# Substitutions in a nanobody directed at Methylobacterium nitrate reductase

The target is nitrate reductase from Methylobacterium.

Target sequence, possibly a single domain: MFHSLKALRARANAQAASRKDLTERTRRILALAEEDALSVNEIACADPGCPDVETVILLMLAGRPTRAVKIAKPMETVTEADILEAACGTEPR

Starting nanobody, numbered sequentially rather than by an antibody scheme: QLQLVESGGGLVQAGGSMRLSCAASRNIIRYFVGWHRQAPGKQRELVAKIMGDVTVYADSVKGRFTISRDNTKNTVYLQMNSLKVEDTAVYYCAAASLYSYDPYWGQGTQVTVSS

Co-folded model of the target and the binder:
């Protein structure tokens, strides 16, 4: 299928908006310090039982190794509860 | 070092209510705080957790239990309503931050629901 330039720009704008929104929410929910950084990306997931895309949040916490937080959902559908569950390290093993 | 002390447990009849408290030895604003429980012969399971104003509940307690916190008292609460016999367990408070690898745990408080 052939995409128009207008359709490609609209999709890129929607992705950027979703990334910005999720970045802001993640920073607030996790109470990240000013010196901490994060990046939010959507990547393809080919594993069995995984949806077509997943959201990866890289947490670049000052003084700590970079940590990847993976959420098996497109960015647009990620909830605050998803962020809390994926980032919290209190789960018993 | 963060210390957590649970209180409020005891004996209650089915259908009743009880509020658990988890008092922290210092500010918990940057901590994920949760309640877990362990019934006899079962694995410890998450009941509820809170970070900021975001909460998550186990399906078995949704609509009956409410987690909340009071940052001025460094305390997290678990309000338990419509209690059932299957809610009988030792309830533990746990806290973790993104900057530590191990969670802090309280000593636990027994909740017993009688029919």
């Amino acid at each position: 299928m052939f995409h128009s330039l207008k359709a490609l720009r609209a999709r890129a704008n929607a992705q950027a908006a979703s990334r910005k929104d999720l970045t802001e929410r993640t920073r607030r929910i996790l109470a990240l310090a000013e010196e901490d950084a994060l990046s939010v990306n959507e990547i393809a997931c080919a594993d069995p039982g995984c949806p077509d895309v997943e959201t990866v949040i890289l947490l670049m916490l000052a003084g700590r190794p970079t940590r990847a937080v993976k959420i098996a959902k497109p960015m647009e559908t990620v909830t605050e509860a998803d962020i809390l569950e994926a980032a919290c390290g209190t789960e018993p093993r | 070092q963060l210390q957590l002390v649970e209180s409020g447990g005891g004996l209650v009849q089915a259908g009743g209510s009880m509020r658990l408290s988890c008092a922290a030895s210092r500010n918990i604003i940057r901590y994920f705080v949760g309640w877990h429980r362990q019934a006899p012969g079962k694995q410890r399971e998450l009941v509820a957790k809170i970070m900021g104003d975001v909460t998550v509940y186990a399906d078995s307690v949704k609509g009956r239990f409410t987690i909340s916190r009071d940052n001025t008292k460094n305390t997290v609460y678990l309000q338990m309503n419509s209690l059932k016999v299957e809610d009988t367990a030792v309830y533990y408070c746990a806290a973790a931050s993104l900057y530590s690898y191990d969670p802090y745990w309280g000593q636990g408080t027994q909740v017993t629901v009688s029919s």

Every structure and binding outcome described here is a computational prediction, not a measurement.

## Trial 1: F32→Y

Once F32→Y is made in CDR1, the predicted interaction is strengthened, and this variant becomes the current lead. Phenylalanine lies against target L30, L84, A87 and C88, whereas tyrosine meets C88 and T90. Binder K49 also gains a hydrogen bond to the backbone of target C88, while binder L98 leaves target L59. The hydroxyl may favor a more polar setting beside the target's loop.

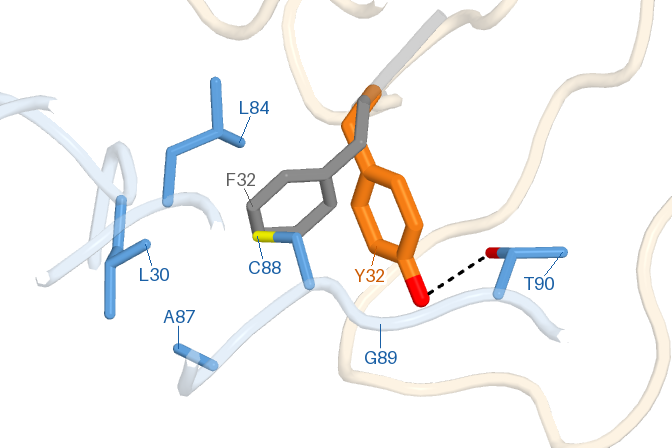
F32→Y, with the old side chain in gray, the new one in orange, and target L30, L84, A87, C88, G89 and T90 in blue. Here and below, any dashes link polar atoms that lie close in one sampled model; a bond that most other predictions lack is treated as absent in the text.

## Trial 2: A96→S

With A96→S, predicted binding goes down, so alanine stays. It has no consistent contact with the target, and the serine variant cannot be placed reliably, so the contacts do not explain the loss.

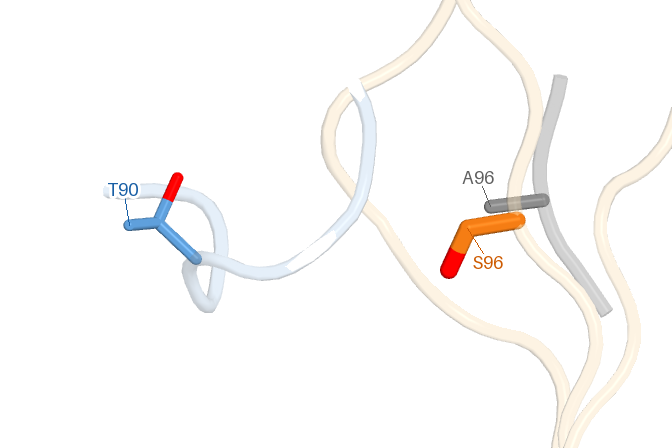
A96→S, shown with target T90.

## Trial 3: V54→W

For V54→W in CDR2, the computed verdict on binding is strongly unfavorable. The current lead's valine nestles against I29, E80 and L84, all in target helices. No dependable complex emerges with tryptophan, whose indole ring is probably too large for this site.

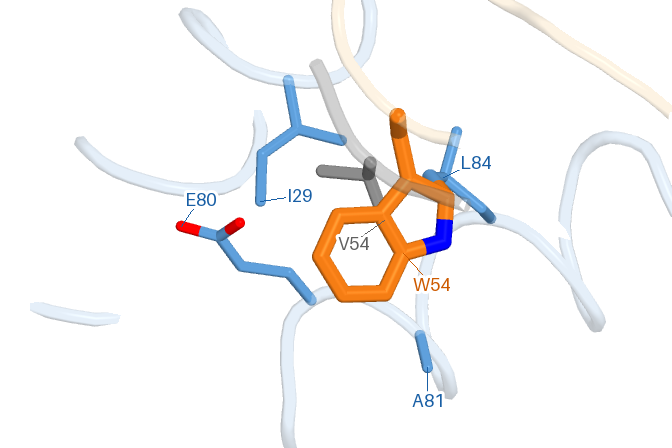
V54→W, shown with target I29, E80, A81 and L84.

## Trial 4: Y99→F

Evaluated with Y99→F in CDR3, the nanobody is predicted to bind far more weakly than the current lead. Tyrosine rests against target D36 and L61 and forms a hydrogen bond to D36. Phenylalanine lacks only the hydroxyl, yet leaves the binding mode uncertain, which suggests that the polar link matters.

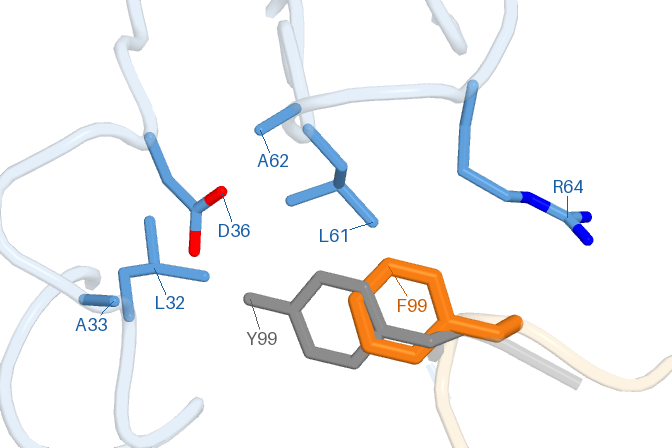
Y99→F, with nearby target residues including A33, D36 and L61.

## Trial 5: V56→R

The V56→R variant is dropped, as it is predicted to bind worse. In CDR2, valine covers A81, L84 and E85 on a target helix. Arginine could in principle pair with E85, but no convincing arrangement is found; a short, nonpolar side chain seems to suit this surface better.

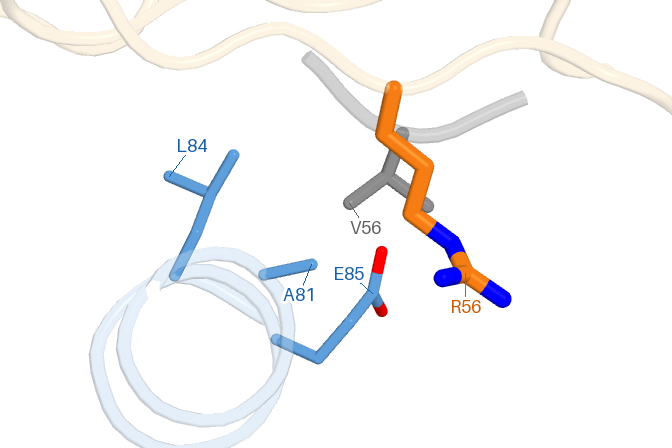
V56→R, shown with target A81, L84 and E85.

## Trial 6: Y99→R

If Y99→R goes ahead, the current lead is roughly matched in predicted binding. Arginine replaces the hydrogen bond to target D36 with a salt bridge and lies along target L61 and R64. Taken with the phenylalanine result, this implies that a polar partner for D36 matters more than an aromatic ring. Tyrosine is retained.

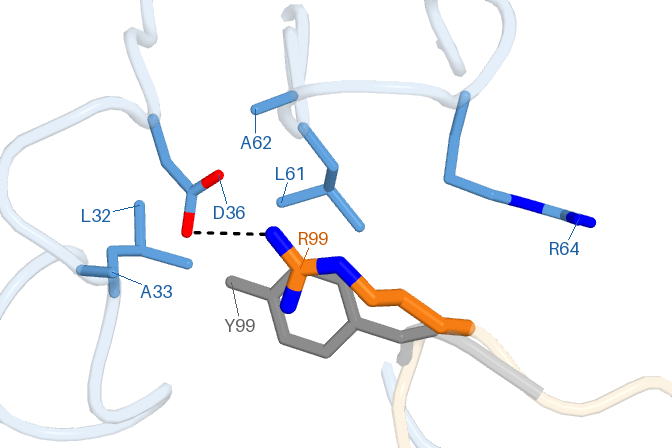
Y99→R, with nearby target residues including D36, L61 and R64.

## Trial 7: V54→M

Once V54→M is made, the modelled interaction is severely undermined. Valine's contacts with target I29, E80 and L84 give way to a poorly defined complex. Methionine and tryptophan are both hydrophobic but reach further than valine, so compact shape appears to matter here.

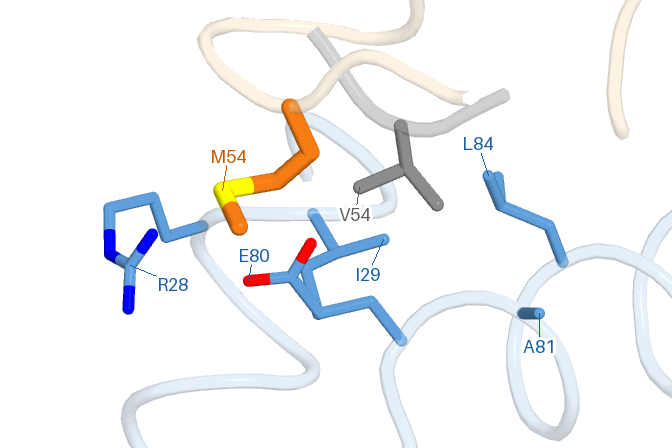
V54→M, shown with target R28, I29, E80, A81 and L84.

## Trial 8: L98→W + P103→E

With L98→W + P103→E in CDR3, predicted binding falls, and neither substitution is kept. Leucine touches target L30 and L61; tryptophan adds L32, L59 and C88, a hydrogen bond to the L30 backbone, and another from its own backbone to target R67. Glutamate trades proline's contact with target T90 for P92 and R93, hydrogen bonding to the latter's backbone.

Elsewhere, binder Y32 gains a hydrogen bond to the target C88 backbone as binder K49 loses one, and binder Y32 and V56 part from target T90 and L84, respectively. These shifts may outweigh the gains, though neither substitution can be blamed alone.

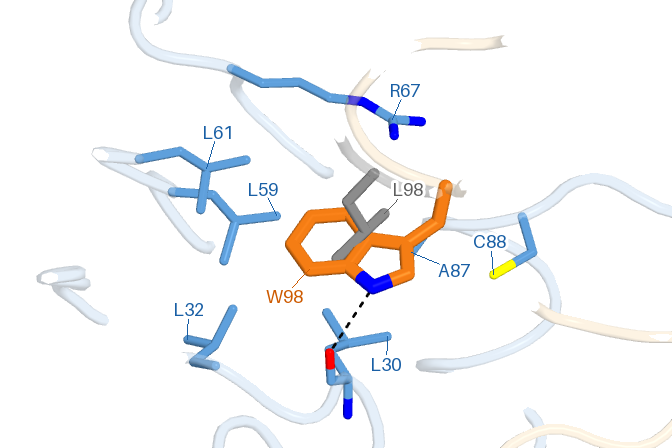
L98→W, with nearby target residues including L30, L32, L59, L61, R67 and C88.

## Trial 9: T55→V + P103→V

For T55→V + P103→V, the computed verdict on binding is neutral, and the current lead stands. Binder residue 55 only grazes target A81 and L84 in either form, while the contact at position 103 moves from target T90 to P92. Both changes seem tolerated, although opposing effects could cancel.

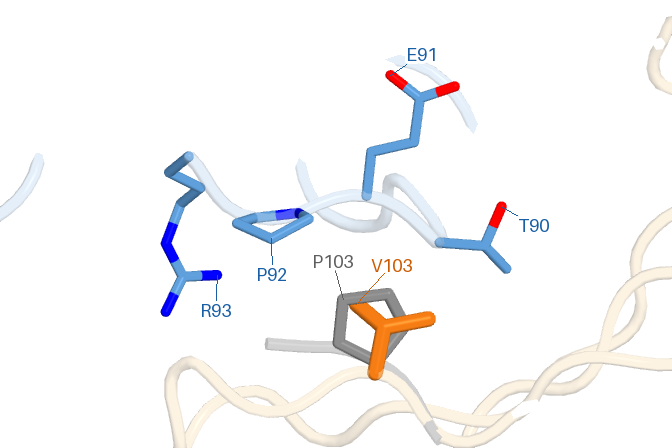
P103→V, shown with target T90, E91, P92 and R93.

## Trial 10: L98→F + P103→V

Evaluated with L98→F + P103→V, the nanobody is expected to bind more weakly than the current lead. The original leucine meets target L30 and L61, and the proline T90, but neither replacement can be positioned with confidence. Since V103 appears tolerated in trial 9, suspicion falls on the bulkier phenylalanine, which is not tested alone.

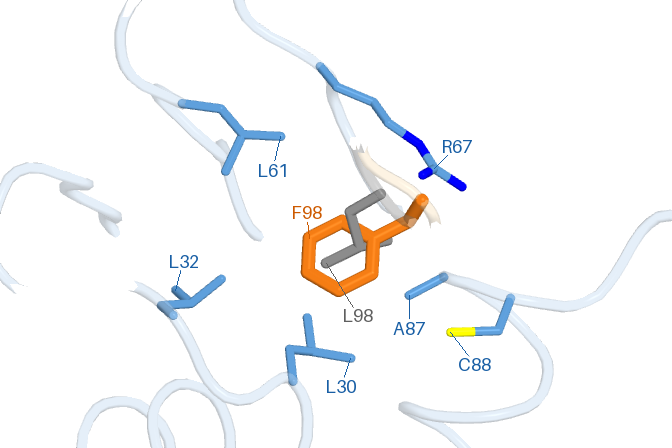
L98→F, with nearby target residues including L30, L32 and L61.

## Trial 11: R30→P + Y32→W

The R30→P + Y32→W variant is dropped, with far worse predicted binding. In the current lead, R30 only brushes target A31, A33 and D36, while Y32 sits against target C88 and T90. The variant yields no trustworthy complex. Proline might distort CDR1, or tryptophan might crowd the target's loop; the trial cannot separate the two.

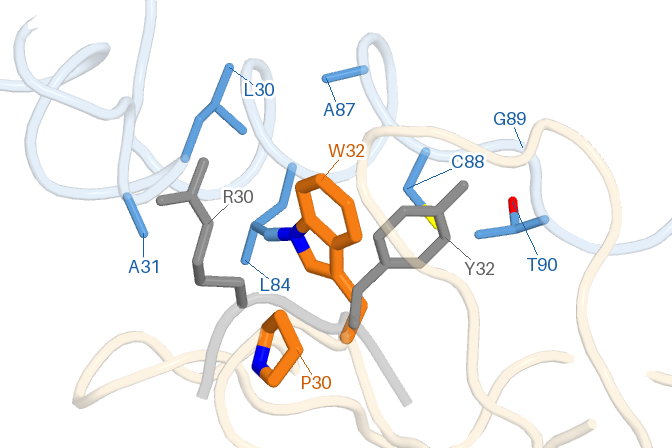
R30→P + Y32→W, with nearby target residues including A31, C88, G89 and T90.

## Trial 12: Y101→D + P103→L

If Y101→D + P103→L goes ahead, the current lead is outperformed in predicted binding, so both substitutions are carried forward. Tyrosine scarcely reaches target R64, whereas aspartate forms a salt bridge with it. Leucine keeps proline's contact with target T90, and binder D53 is no longer close to the like charge of target E80. The salt bridge is a plausible source of the gain, but this pair does not isolate it.

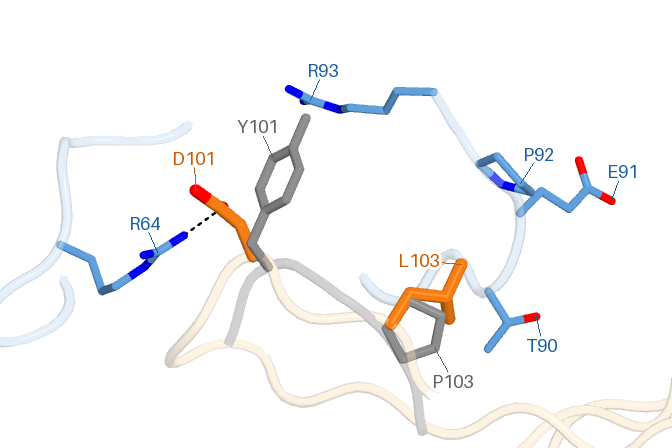
Y101→D + P103→L, shown with target R64, T90, E91, P92 and R93.

## Trial 13: L103→V

Once L103→V is made, the predicted interaction is essentially preserved. The shorter valine gives up most of leucine's contact with target T90, suggesting that this contact contributes little. Leucine remains in the current lead.

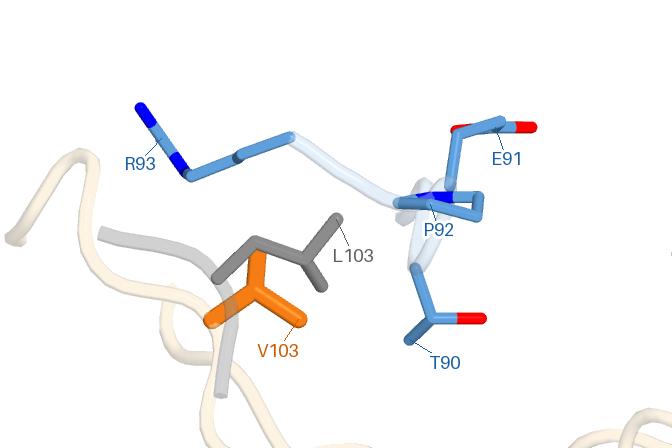
L103→V, shown with target T90, E91, P92 and R93.

## Trial 14: D101→W

With D101→W, predicted binding drops steeply. The carboxylate that pairs with target R64 is removed, and the variant has no well-defined binding mode. Lost charge, added bulk or both could be responsible.

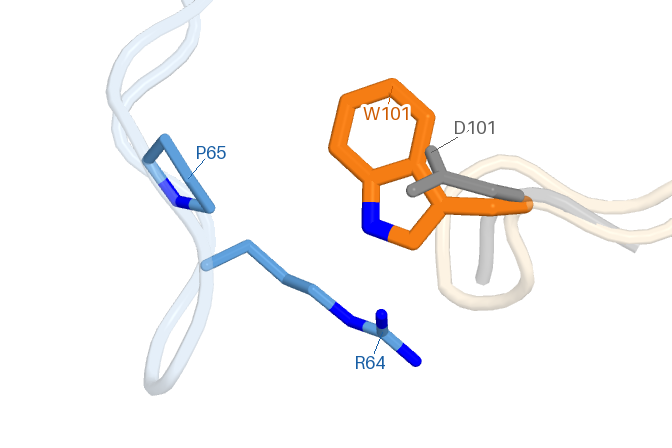
D101→W, shown with target R64 and P65.

## Trial 15: D101→Y

For D101→Y, the computed verdict on binding is strongly unfavorable. Tyrosine leans on target R93 in place of the salt bridge to R64. Binder H36 also loses target T90, and binder D53 again approaches target E80. Because L103 is unchanged, this reversal isolates aspartate's contribution and supports the inference that this arginine-bearing surface favors negative charge.

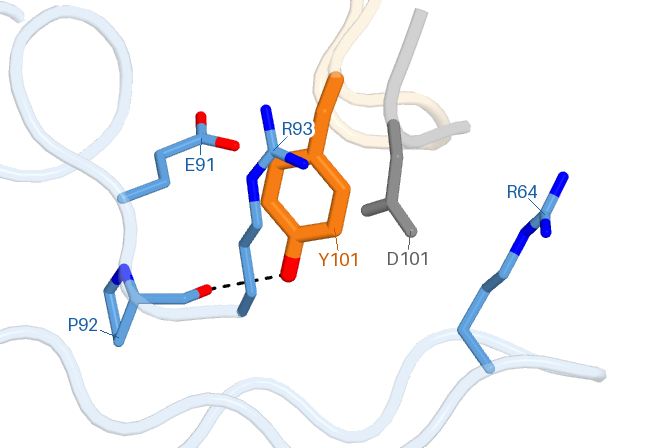
D101→Y, shown with target R64, E91, P92 and R93.

## Trial 16: G52→T

Evaluated with G52→T in CDR2, the nanobody is predicted to bind more strongly and becomes the current lead. Glycine makes no lasting contact, whereas threonine lies against target I29 and hydrogen bonds to its backbone. Binder R30 now meets target A33, and binder D53 forms a salt bridge with target R28, despite nearing the like charge of E80. Threonine may thus anchor the loop against the target helix.

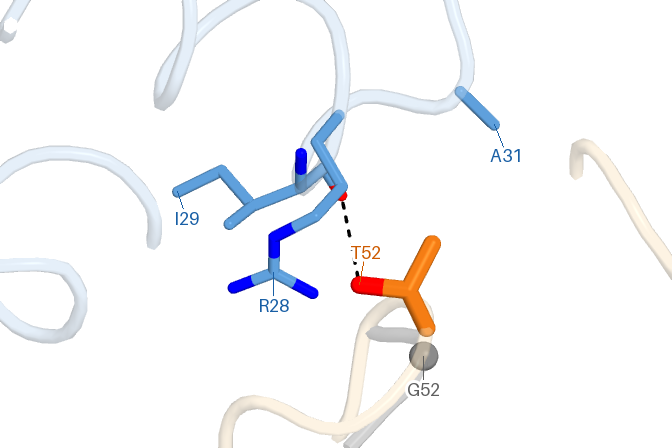
G52→T, shown with target R28, I29 and A31.

## Trial 17: L98→W

The L98→W variant is dropped, as it is predicted to bind far worse. Leucine here contacts only target L30. Tryptophan also reaches target L32, L59, L61 and C88, with the same hydrogen bonds to L30 and R67 as in trial 8.

The wider interface rearranges as well. Binder Y32 leaves target G89 and bonds to the C88 backbone instead, binder K49 bonds to the G89 backbone, binder H36 gains target P92, and binder R30 loses target A33. The large ring may earn its local contacts by displacing CDR1, so a richer set of contacts need not mean a better fit.

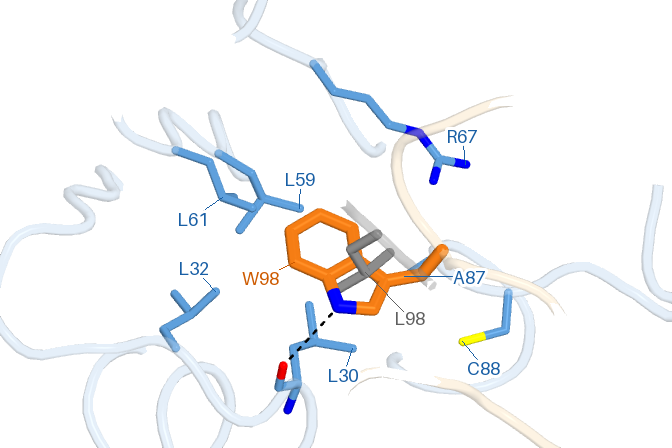
L98→W, shown with target L30, L32, L59, L61, R67, A87 and C88.

## Trial 18: D102→T

If D102→T goes ahead, the current lead is about matched in predicted binding, and aspartate stays. It only skims target R93, and threonine makes no persistent contact. Unlike its neighbor D101, this CDR3 residue appears to gain little from its charge.

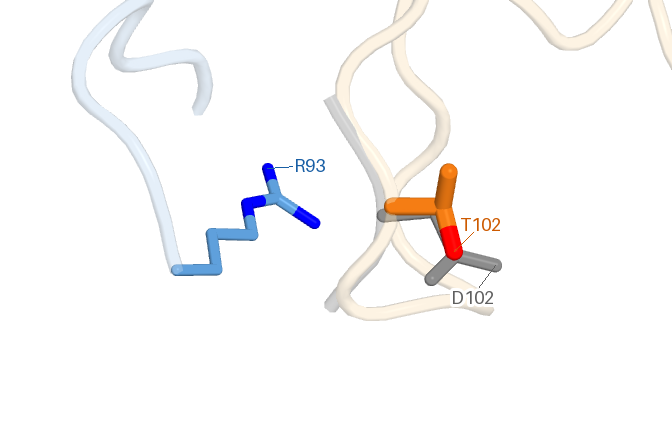
D102→T, shown with target R93.

## Trial 19: V56→A + L98→G

Once V56→A + L98→G is made, the predicted interaction is undermined, and neither substitution is kept. Of valine's contacts with target A81, L84 and E85, alanine retains only a faint touch on L84. Glycine loses leucine's contact with target L30, although its backbone hydrogen bonds to target R64. Binder Y32 also loses its bond to the target G89 backbone. Reduced nonpolar packing is a likely cause, but each substitution's share is unknown.

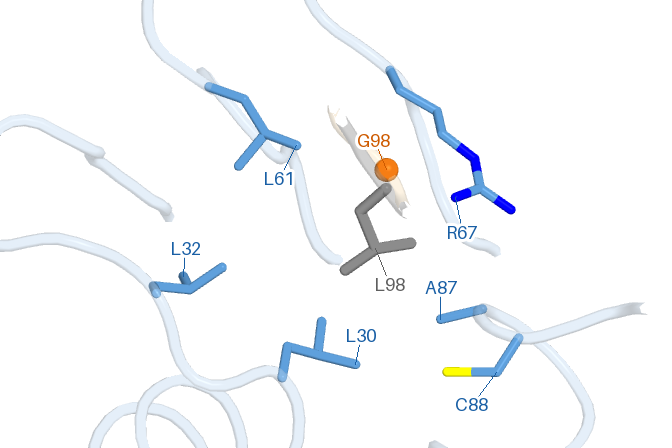
L98→G, with nearby target residues including L30, L32 and L61.

## The design with F32→Y + G52→T + Y101→D + P103→L

The best design overall is that of trial 16, which is predicted to bind far better than the starting nanobody and has a confidently modelled interface.

Final sequence: QLQLVESGGGLVQAGGSMRLSCAASRNIIRYYVGWHRQAPGKQRELVAKIMTDVTVYADSVKGRFTISRDNTKNTVYLQMNSLKVEDTAVYYCAAASLYSDDLYWGQGTQVTVSS

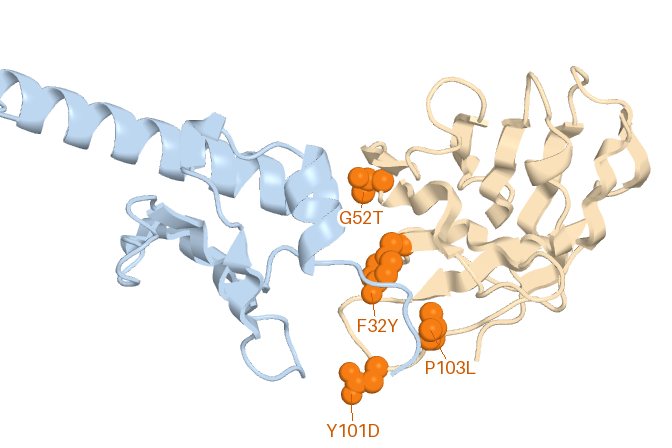
The whole final complex, with the target in pale blue, the binder in pale orange, and side chains that differ from the start as orange spheres.

## What the predictions favor against this target

In CDR3, the predictions favor complementary polar chemistry. Binder position 101 is best served by aspartate, which pairs with target R64 and R93 in the final model, and position 99 by tyrosine or arginine as a partner for target D36. Leucine is preferred at 98, against target L30, while 102 and 103 tolerate some variation.

In CDR2, they favor compact side chains against the target helices: threonine at 52 to bond with the backbone of target I29, and valines at 54 and 56 around target L84. Binder K49, M51 and D53 also contact the target but are not varied. In CDR1, tyrosine is preferred to phenylalanine at 32, beside the target loop from C88 to T90.

The predictions argue against larger side chains at binder position 54, arginine at 56, serine at 96, tryptophan at 98, phenylalanine at 99, and tyrosine or tryptophan at 101. Shrinking 56 and 98 together is also disfavored, as are the pairs L98→F + P103→V and R30→P + Y32→W. Overall, they favor matched charges and closely fitting side chains over added bulk.